Mutating a nanobody against ribosomal protein uL22

The starting design is a 121-residue nanobody modelled against the bacterial large ribosomal subunit protein uL22. It lies across a helical patch and the neighbouring loops, using its framework as well as its CDRs. Binding effects and structures here are all inferred by computation, not observed.

Target sequence: MEAKAIARYVRVSPRKARIVIDLIRGKSVPAAREILQFSDRAIAEVVAKTLNSAVANAENQHHVRPETLIVKAAFADEGPTLKRIRPRAKGSASRIRKRTSHITIIVAPREEA

Starting nanobody: QVQLVESGGGLVQAGGSLRLSCAASGYTSGIQIMGWFRQAPGKEREGVAAMAIETGITLYADSVKGRFTISRDKGKNTVYLQMDSLKPEDTATYYCAALVKYPDEPPYFHWGQGTQVTVSS

Backbone model:
């Protein structure tokens, strides 16, 4: 028994997202929420939103309390790399590459163990 | 099981520095993360800085980035919070916290007693 949420095309690099995601994997939902308080606001906001969606899906489908849930799986997949040319003073230009991610979070009750 | 003891709090003028220490004892083999939360009067507790013990990876809240540094003694269960360029907004009770994995349970946080940091203008 489990519930999933996916945030696609998130404007956070997979490497940066994985730092936080690796720390929350295997943690209770309350502990995962505490860990997110230490993270960059942009990363924390996206991951928390995805976690909250997975928890809401679990509540809706199975009528479970959030504090009984564990982050069963969490990972970030590489999304498209956005490519931009940034104008610079004196007529020069440079390339800017913006990585994106697809973030998946799966929650399940403790009894899955 | 795990015991956390903070020290180093006190009164300091704005722009000054303090260094907090947190020593863990007891069941320390299960510690996965050590870090600091703070709570100011009338506000919710917020995370400040944390370190993953196995990897040494550090995390910082946006409000303290560039001013605070979390570190540890290698081979010891003691973490430090170096707080530089302190502001009156940093005034709070600072709590050491440890995420501890016990056998057959998901990891959960343990909290110290707190140490007061007061930054005067």
């Amino acid at each position: 028994m489990e519930a999933k949420a996916i945030a696609r095309y998130v404007r956070v690099s997979p490497r940066k997202a994985r730092i936080v995601i690796d720390l929350i994997r295997g943690k209770s939902v309350p502990a995962a929420r505490e860990i997110l308080q230490f993270s960059d606001r942009a990363i924390a906001e996206v991951v928390a939103k995805t976690l909250n969606s997975a928890v809401a899906n679990a509540e809706n489908q199975h009528h479970v309390r959030p504090e009984t849930l564990i982050v069963k799986a969490a990972f970030a997949d590489e999304g498209p790399t956005l490519k931009r040319i940034r104008p610079r003073a004196k007529g020069s230009a440079s390339r800017i590459r913006k990585r994106t991610s697809h973030i998946t979070i799966i929650v399940a009750p403790r009894e899955e163990a | 099981q795990v015991q956390l003891v903070e020290s180093g709090g006190g009164l300091v003028q704005a722009g000054g520095s303090l260094r907090l220490s947190c020593a863990a004892s007891g069941y320390t083999s299960g510690i996965q993360i050590m870090g600091w939360f703070r709570q100011a009067p009338g506000k919710e507790r917020e995370g400040v800085a944390a370190m993953a013990i196995e990897t040494g990876i550090t995390l910082y809240a946006d409000s303290v980035k560039g001013r605070f540094t979390i570190s540890r003694d290698k081979g010891k269960n003691t973490v430090y919070l170096q707080m530089d360029s302190l502001k009156p907004e940093d005034t709070a009770t600072y709590y050491c916290a440890a995420l501890v994995k016990y056998p057959d349970e998901p990891p959960y946080f343990h909290w110290g007693q707190g140490t007061q940091v007061t930054v005067s203008s």

Numbering is sequential along each chain, with no antibody scheme. The nanobody's Phe37, Ala50 and Leu59 gather around target Phe38, while its Ile33 and Phe109 meet target Ile35. In the framework, Arg45 forms a salt bridge with target Glu34, and the backbones of Gly47 and Tyr60 hydrogen-bond to target Gln37 and Phe38. CDR3 reaches across to target Lys27, Ile70 and Arg110. All mutations are in the nanobody, and each mutant is compared with the parent, meaning the best design so far.

The first mutant changes alanine 52 to serine and leucine 59 to methionine in CDR2. Ala52 grazes target Leu23, and Leu59 rests against target Leu23 and Phe38. Predicted affinity falls. Both new residues keep the same partners, so the contacts offer no clear explanation.

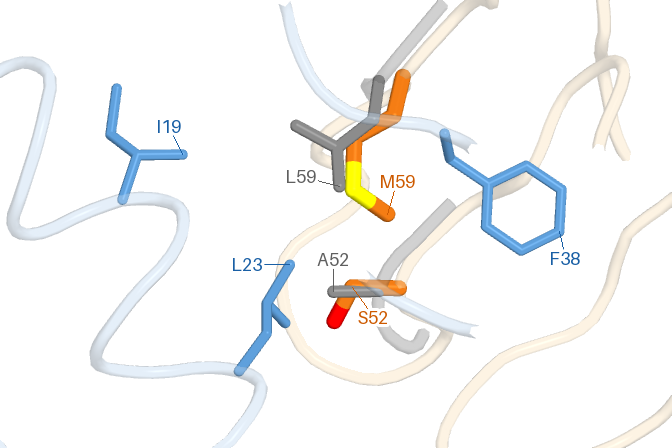
Leucine 59 to methionine and alanine 52 to serine near target Leu23 and Phe38, with old side chains gray, new ones orange and target residues blue. Each close-up shows one of several predicted models, with close polar atoms joined by dashes; the description keeps to bonds found in a majority of the models.

In CDR3, leucine 99 to valine is paired with proline 106 to leucine. Leu99 lies against target Lys27, and Pro106 against target Ile70 and Arg110. Predicted affinity rises, and this mutant becomes the parent. Val99 keeps its contact, while Leu106 adds target Ser28 and Thr68. The nanobody's Gln32 now meets target Lys27, and its Pro107 backbone hydrogen-bonds to target Ser28. Replacing a rigid proline may let the loop settle closer, although the two mutations cannot be separated here.

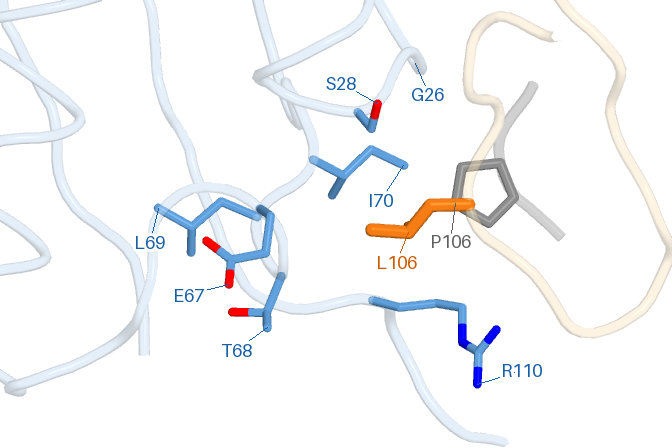
Proline 106 to leucine among target Ser28, Thr68, Ile70 and Arg110.

Next come isoleucine 33 to tryptophan and alanine 50 to tyrosine, replacing side chains that touch target Ile35 and Phe38, respectively. Predicted affinity falls sharply, and no reliable binding pose emerges. Two large rings probably overfill a space suited to smaller residues.

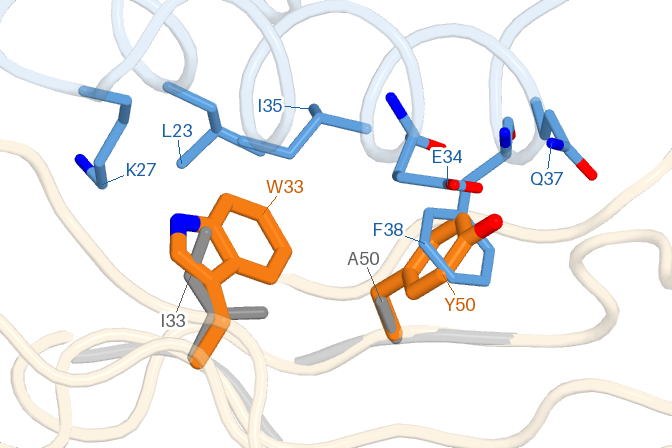
Isoleucine 33 to tryptophan and alanine 50 to tyrosine, overlaid on the parent's pose near target Ile35 and Phe38.

Isoleucine 33 to valine trims the side chain facing target Ile35. It comes with aspartate 104 to glycine, at a residue whose backbone hydrogen-bonds to target Arg110. There is a large fall in predicted affinity, with no dependable placement on the target. Valine may reach too little of the hydrophobic surface, or glycine may loosen CDR3.

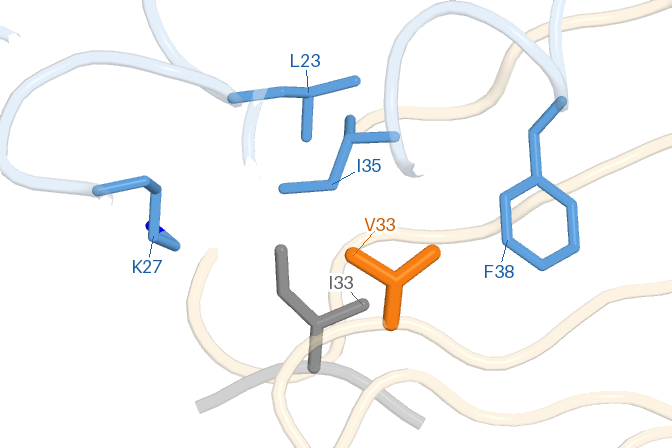
Isoleucine 33 to valine beside target Ile35 and Phe38.

Alanine 50 to proline and valine 99 to glycine alter contacts with target Phe38 and Lys27, respectively. Predicted affinity falls steeply, leaving the pose uncertain. Proline could distort the strand it sits in, while glycine leaves no side chain to pack with.

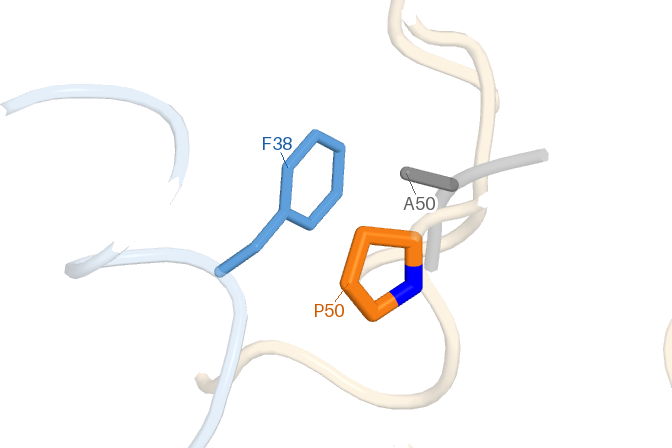
Alanine 50 to proline next to target Phe38.

Another mutant combines aspartate 104 to tyrosine with proline 107 to threonine. The Asp104 backbone bonds to target Arg110, while Pro107 leans on target Lys27 and bonds through its backbone to target Ser28. The pair sends predicted affinity far down, and the complex cannot be modelled with confidence. Since these hydrogen bonds use the main chain, a change in loop shape is a plausible cause.

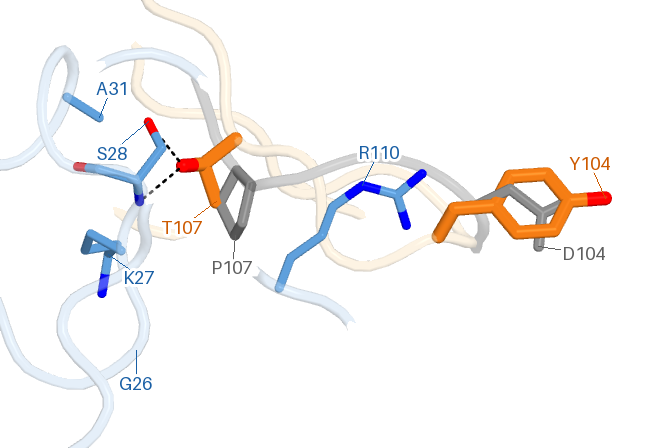
Proline 107 to threonine and aspartate 104 to tyrosine near target Lys27, Ser28 and Arg110.

Aspartate 104 to glutamate lengthens the residue bonded to target Arg110, and leucine 106 to histidine replaces the one touching target Ser28, Thr68, Ile70 and Arg110. Predicted affinity falls a long way, with no trustworthy pose. Polar histidine may be a poor substitute for leucine. However, every mutant that replaces Asp104 has lost its pose, so that residue may also help shape the loop.

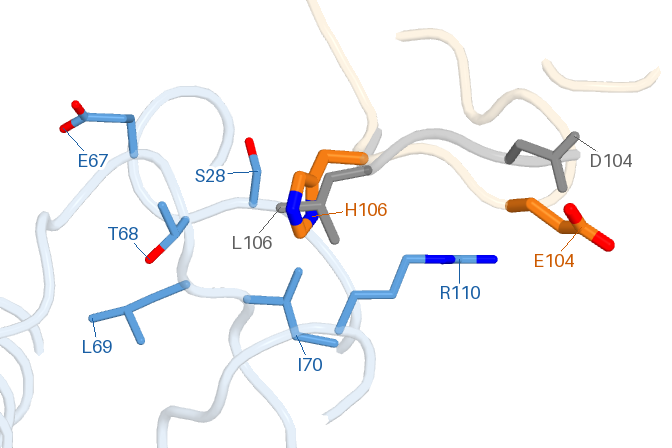
Leucine 106 to histidine and aspartate 104 to glutamate near target Thr68, Ile70 and Arg110.

Isoleucine 33 to lysine and proline 107 to aspartate put charges where the parent meets target Ile35 and the target's Lys27 and Ser28, respectively. A steep fall in predicted affinity follows, and no convincing complex forms. Burying lysine against a hydrophobic side chain would be costly, though this pair alone cannot assign the blame.

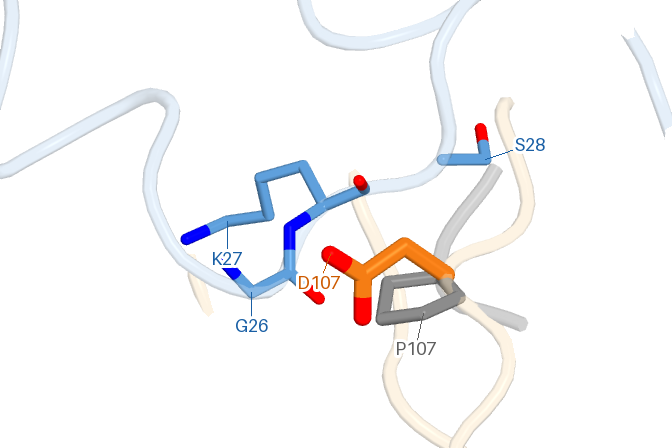
Proline 107 to aspartate, overlaid on the parent's pose by target Lys27 and Ser28.

Proline 107 to aspartate is then combined with valine 99 to leucine, which restores the starting residue there. In the parent, both positions touch target Lys27, and the Pro107 backbone bonds to target Ser28. Predicted affinity rises, making this the new parent. Leu99 reaches target Ala31 as well as Lys27. Asp107 sits against target Ser28 and hydrogen-bonds to both its backbone and its hydroxyl, a job well suited to a short carboxylate. The nanobody's Ala61 gains a backbone hydrogen bond to target Phe38, although Gln32 leaves target Lys27 and Leu106 retains only target Arg110. Either mutation could contribute. Asp107 is evidently acceptable here, which makes Lys33 the likelier problem in the previous mutant.

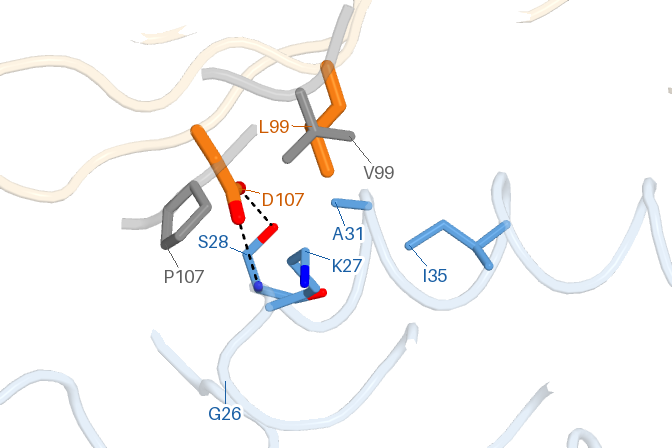
Proline 107 to aspartate and valine 99 to leucine beside target Lys27, Ser28 and Ala31.

Back in CDR2, alanine 52 to valine and leucine 59 to valine change the light touch on target Leu23 and the packing against target Leu23 and Phe38. The result is a fall in predicted affinity. Both valines keep those partners, but the nanobody loses hydrogen bonds from Tyr60 to target Phe38 and from Asp62 to target Arg41, and Asp107 fits less snugly against target Ser28. The beta-branched side chains may shift how the adjoining framework sits.

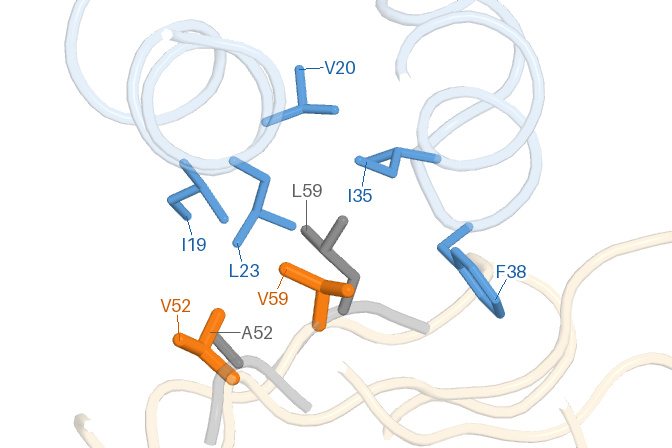
Leucine 59 to valine and alanine 52 to valine near target Leu23 and Phe38.

Leucine 59 to methionine, facing target Leu23 and Phe38, now accompanies phenylalanine 109 to asparagine. The Phe109 ring covers target Ala31, Glu34 and Ile35. Predicted affinity falls heavily, and the pose becomes unreliable. Met59 was compatible with a pose earlier, so suspicion rests mainly on the small, polar asparagine.

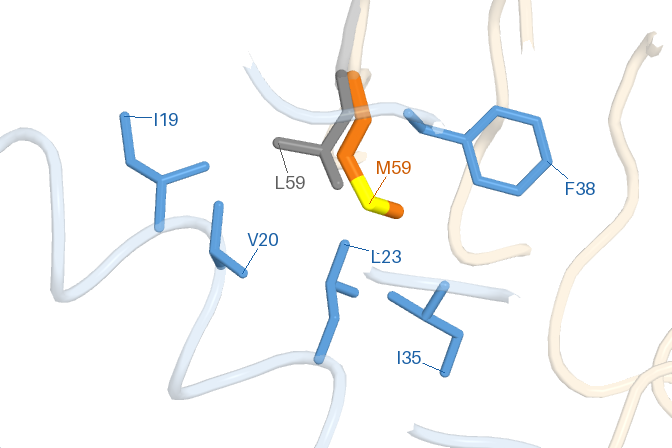
Leucine 59 to methionine, overlaid on the parent's pose near target Leu23 and Phe38.

Aspartate 107 to threonine and phenylalanine 109 to serine replace the carboxylate bonded to target Ser28 and the ring on target Ala31, Glu34 and Ile35. Predicted affinity ends up far below the parent's, with no secure pose. The mutant probably gives up a polar anchor and a hydrophobic one together.

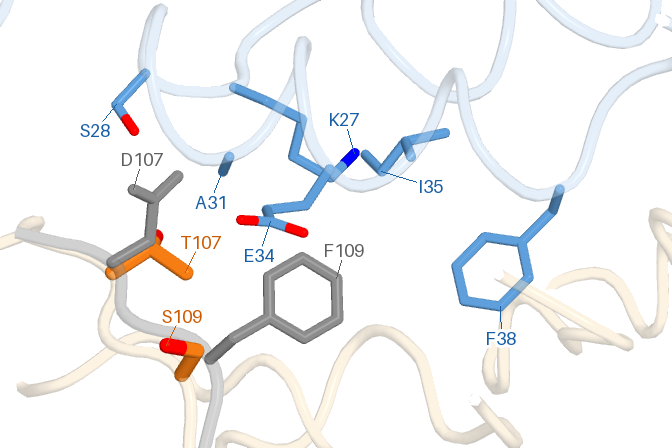
Aspartate 107 to threonine and phenylalanine 109 to serine, overlaid on the parent's pose by target Ser28, Ala31 and Ile35.

Leucine 59 to valine, at the contact with target Leu23 and Phe38, is tried with aspartate 107 to phenylalanine, at the contact with target Ser28. The fall in predicted affinity is large, and the nanobody finds no clear position. An earlier Val59 mutant still docked, which points toward Phe107, a bulky ring unable to make aspartate's hydrogen bonds.

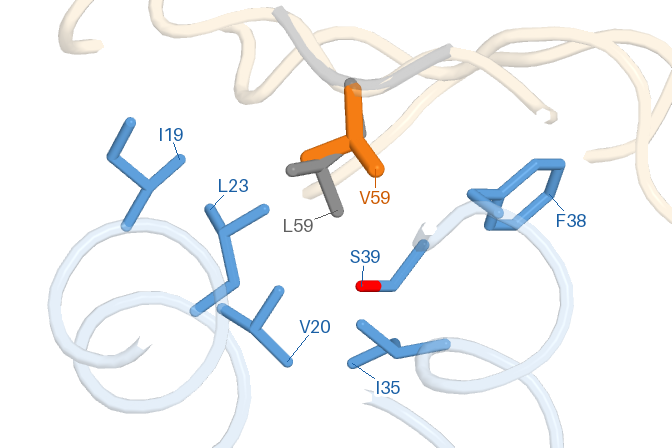
Leucine 59 to valine, overlaid on the parent's pose beside target Leu23 and Phe38.

Leucine 106 to tyrosine and aspartate 107 to glutamate enlarge the residues touching target Arg110 and Ser28, respectively. Predicted affinity falls with this pair. Tyr106 only brushes target Arg110. Glu107 forms a salt bridge with that arginine, meets target Lys27 and keeps a hydrogen bond to the target's Ser28 backbone, but loses the one to its hydroxyl. An exposed salt bridge may not repay the looser fit at these positions.

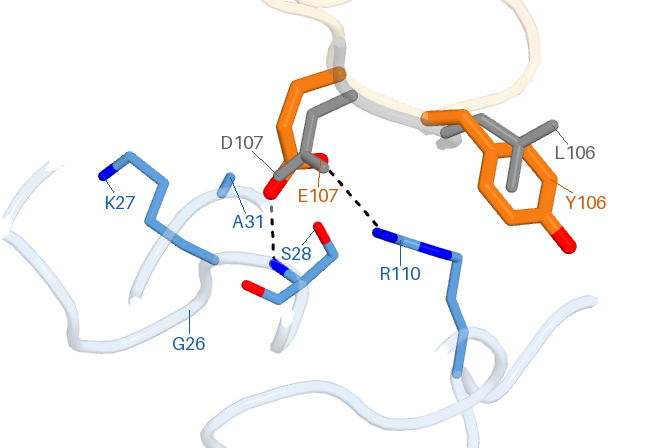
Aspartate 107 to glutamate and leucine 106 to tyrosine near target Lys27, Ser28 and Arg110.

With leucine 106 to phenylalanine and phenylalanine 109 to tyrosine, the mutations affect packing on target Arg110 and on target Ala31, Glu34 and Ile35. Predicted affinity falls sharply, though a pose remains. Phe106 adds target Thr68 and Ile70, but Tyr109 loses target Ile35, and Asp107 no longer nestles against target Ser28. The extra bulk may displace CDR3, so touching more of the target need not mean fitting it better.

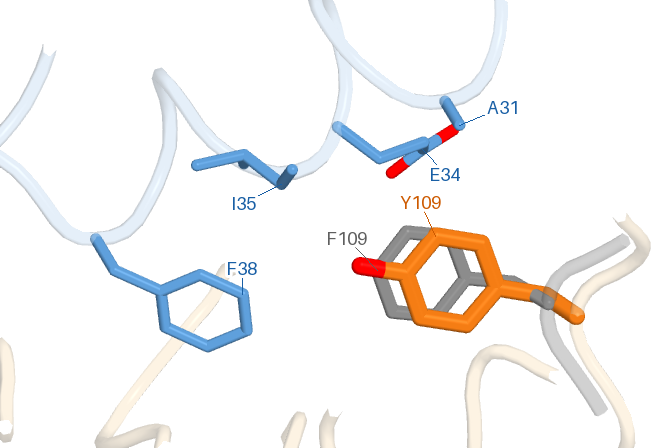
Phenylalanine 109 to tyrosine beside target Ala31, Glu34 and Ile35.

Phenylalanine 109 to tyrosine is also paired with isoleucine 33 to leucine. Both parent residues touch target Ile35, and Phe109 covers target Ala31 and Glu34 too. Here predicted affinity falls. Leu33 keeps its contact and the nanobody's Asp104 backbone bonds to target Arg110, but Tyr109 again misses target Ile35. The repeated loss suggests that the added hydroxyl moves the ring out of place.

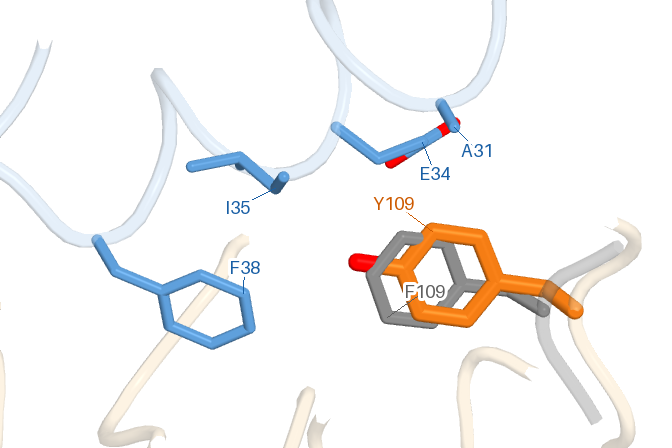
Phenylalanine 109 to tyrosine near target Ala31, Glu34, Ile35 and Phe38.

Alanine 50 to lysine and leucine 59 to phenylalanine both replace neighbours of target Phe38, with Leu59 also touching target Leu23. Down goes predicted affinity, by a wide margin, and no credible pose is found. Crowding or a buried charge could be responsible.

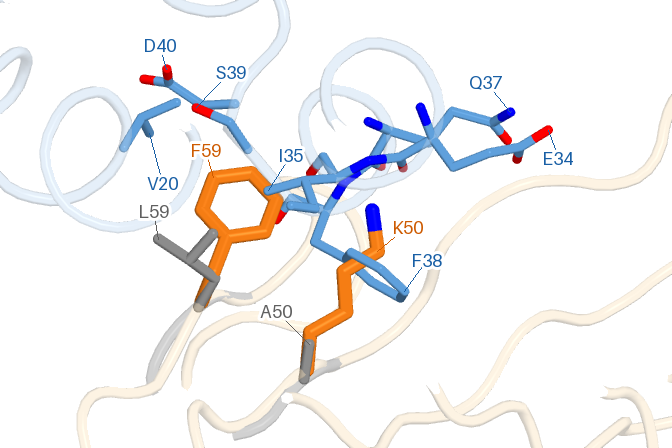
Leucine 59 to phenylalanine and alanine 50 to lysine, overlaid on the parent's pose around target Phe38.

Glutamate 105 to aspartate and leucine 106 to valine shorten two residues beside target Arg110, which Glu105 skims and Leu106 rests against. Predicted affinity holds about steady, and the parent is kept. The contacts are unchanged, suggesting that this edge tolerates shorter side chains of similar chemistry.

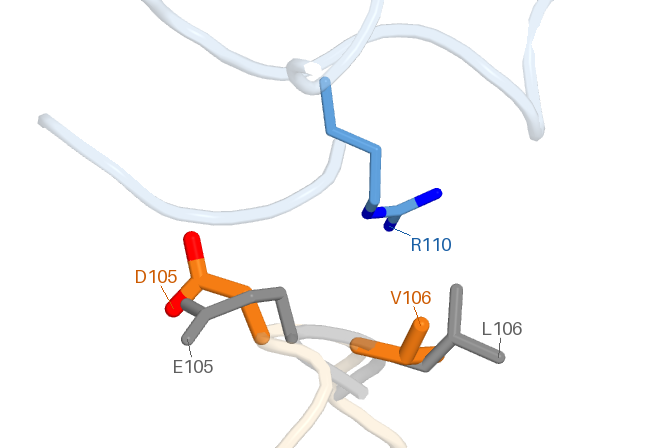
Leucine 106 to valine and glutamate 105 to aspartate beside target Arg110.

The best design overall differs from the start by proline 106 to leucine and proline 107 to aspartate, with position 99 back at leucine. Its predicted affinity is far above the start's, although the modelled interface is only moderately certain.

Final nanobody: QVQLVESGGGLVQAGGSLRLSCAASGYTSGIQIMGWFRQAPGKEREGVAAMAIETGITLYADSVKGRFTISRDKGKNTVYLQMDSLKPEDTATYYCAALVKYPDELDYFHWGQGTQVTVSS

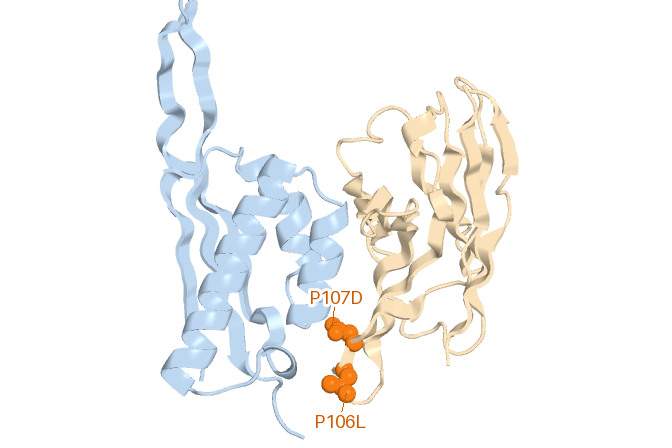
The whole final complex, with the target pale blue, the nanobody pale orange and side chains that differ from the start as orange spheres.

For this target, the predictions favor a closely fitted hydrophobic centre. Target Leu23, Ile35 and Phe38 are best served by the nanobody's aliphatic Ile33 and Leu59, a small Ala50 and the unsubstituted ring of Phe109. Leu99 covers target Lys27 and Ala31, while the framework supplies Phe37 packing, the Arg45 salt bridge to target Glu34 and backbone hydrogen bonds to target Gln37 and Phe38. At the edge, the predictions favor a short aspartate at nanobody position 107 for target Ser28, leucine or valine at 106 for target Arg110, and keeping Asp104. Because the mutations come in pairs, individual preferences remain inferences. The changes to avoid in the nanobody appear to be bulk or charge at 33 and 50, polar groups at 109, rings at 106 and 107, and glycine or proline substitutions likely to disturb the backbone.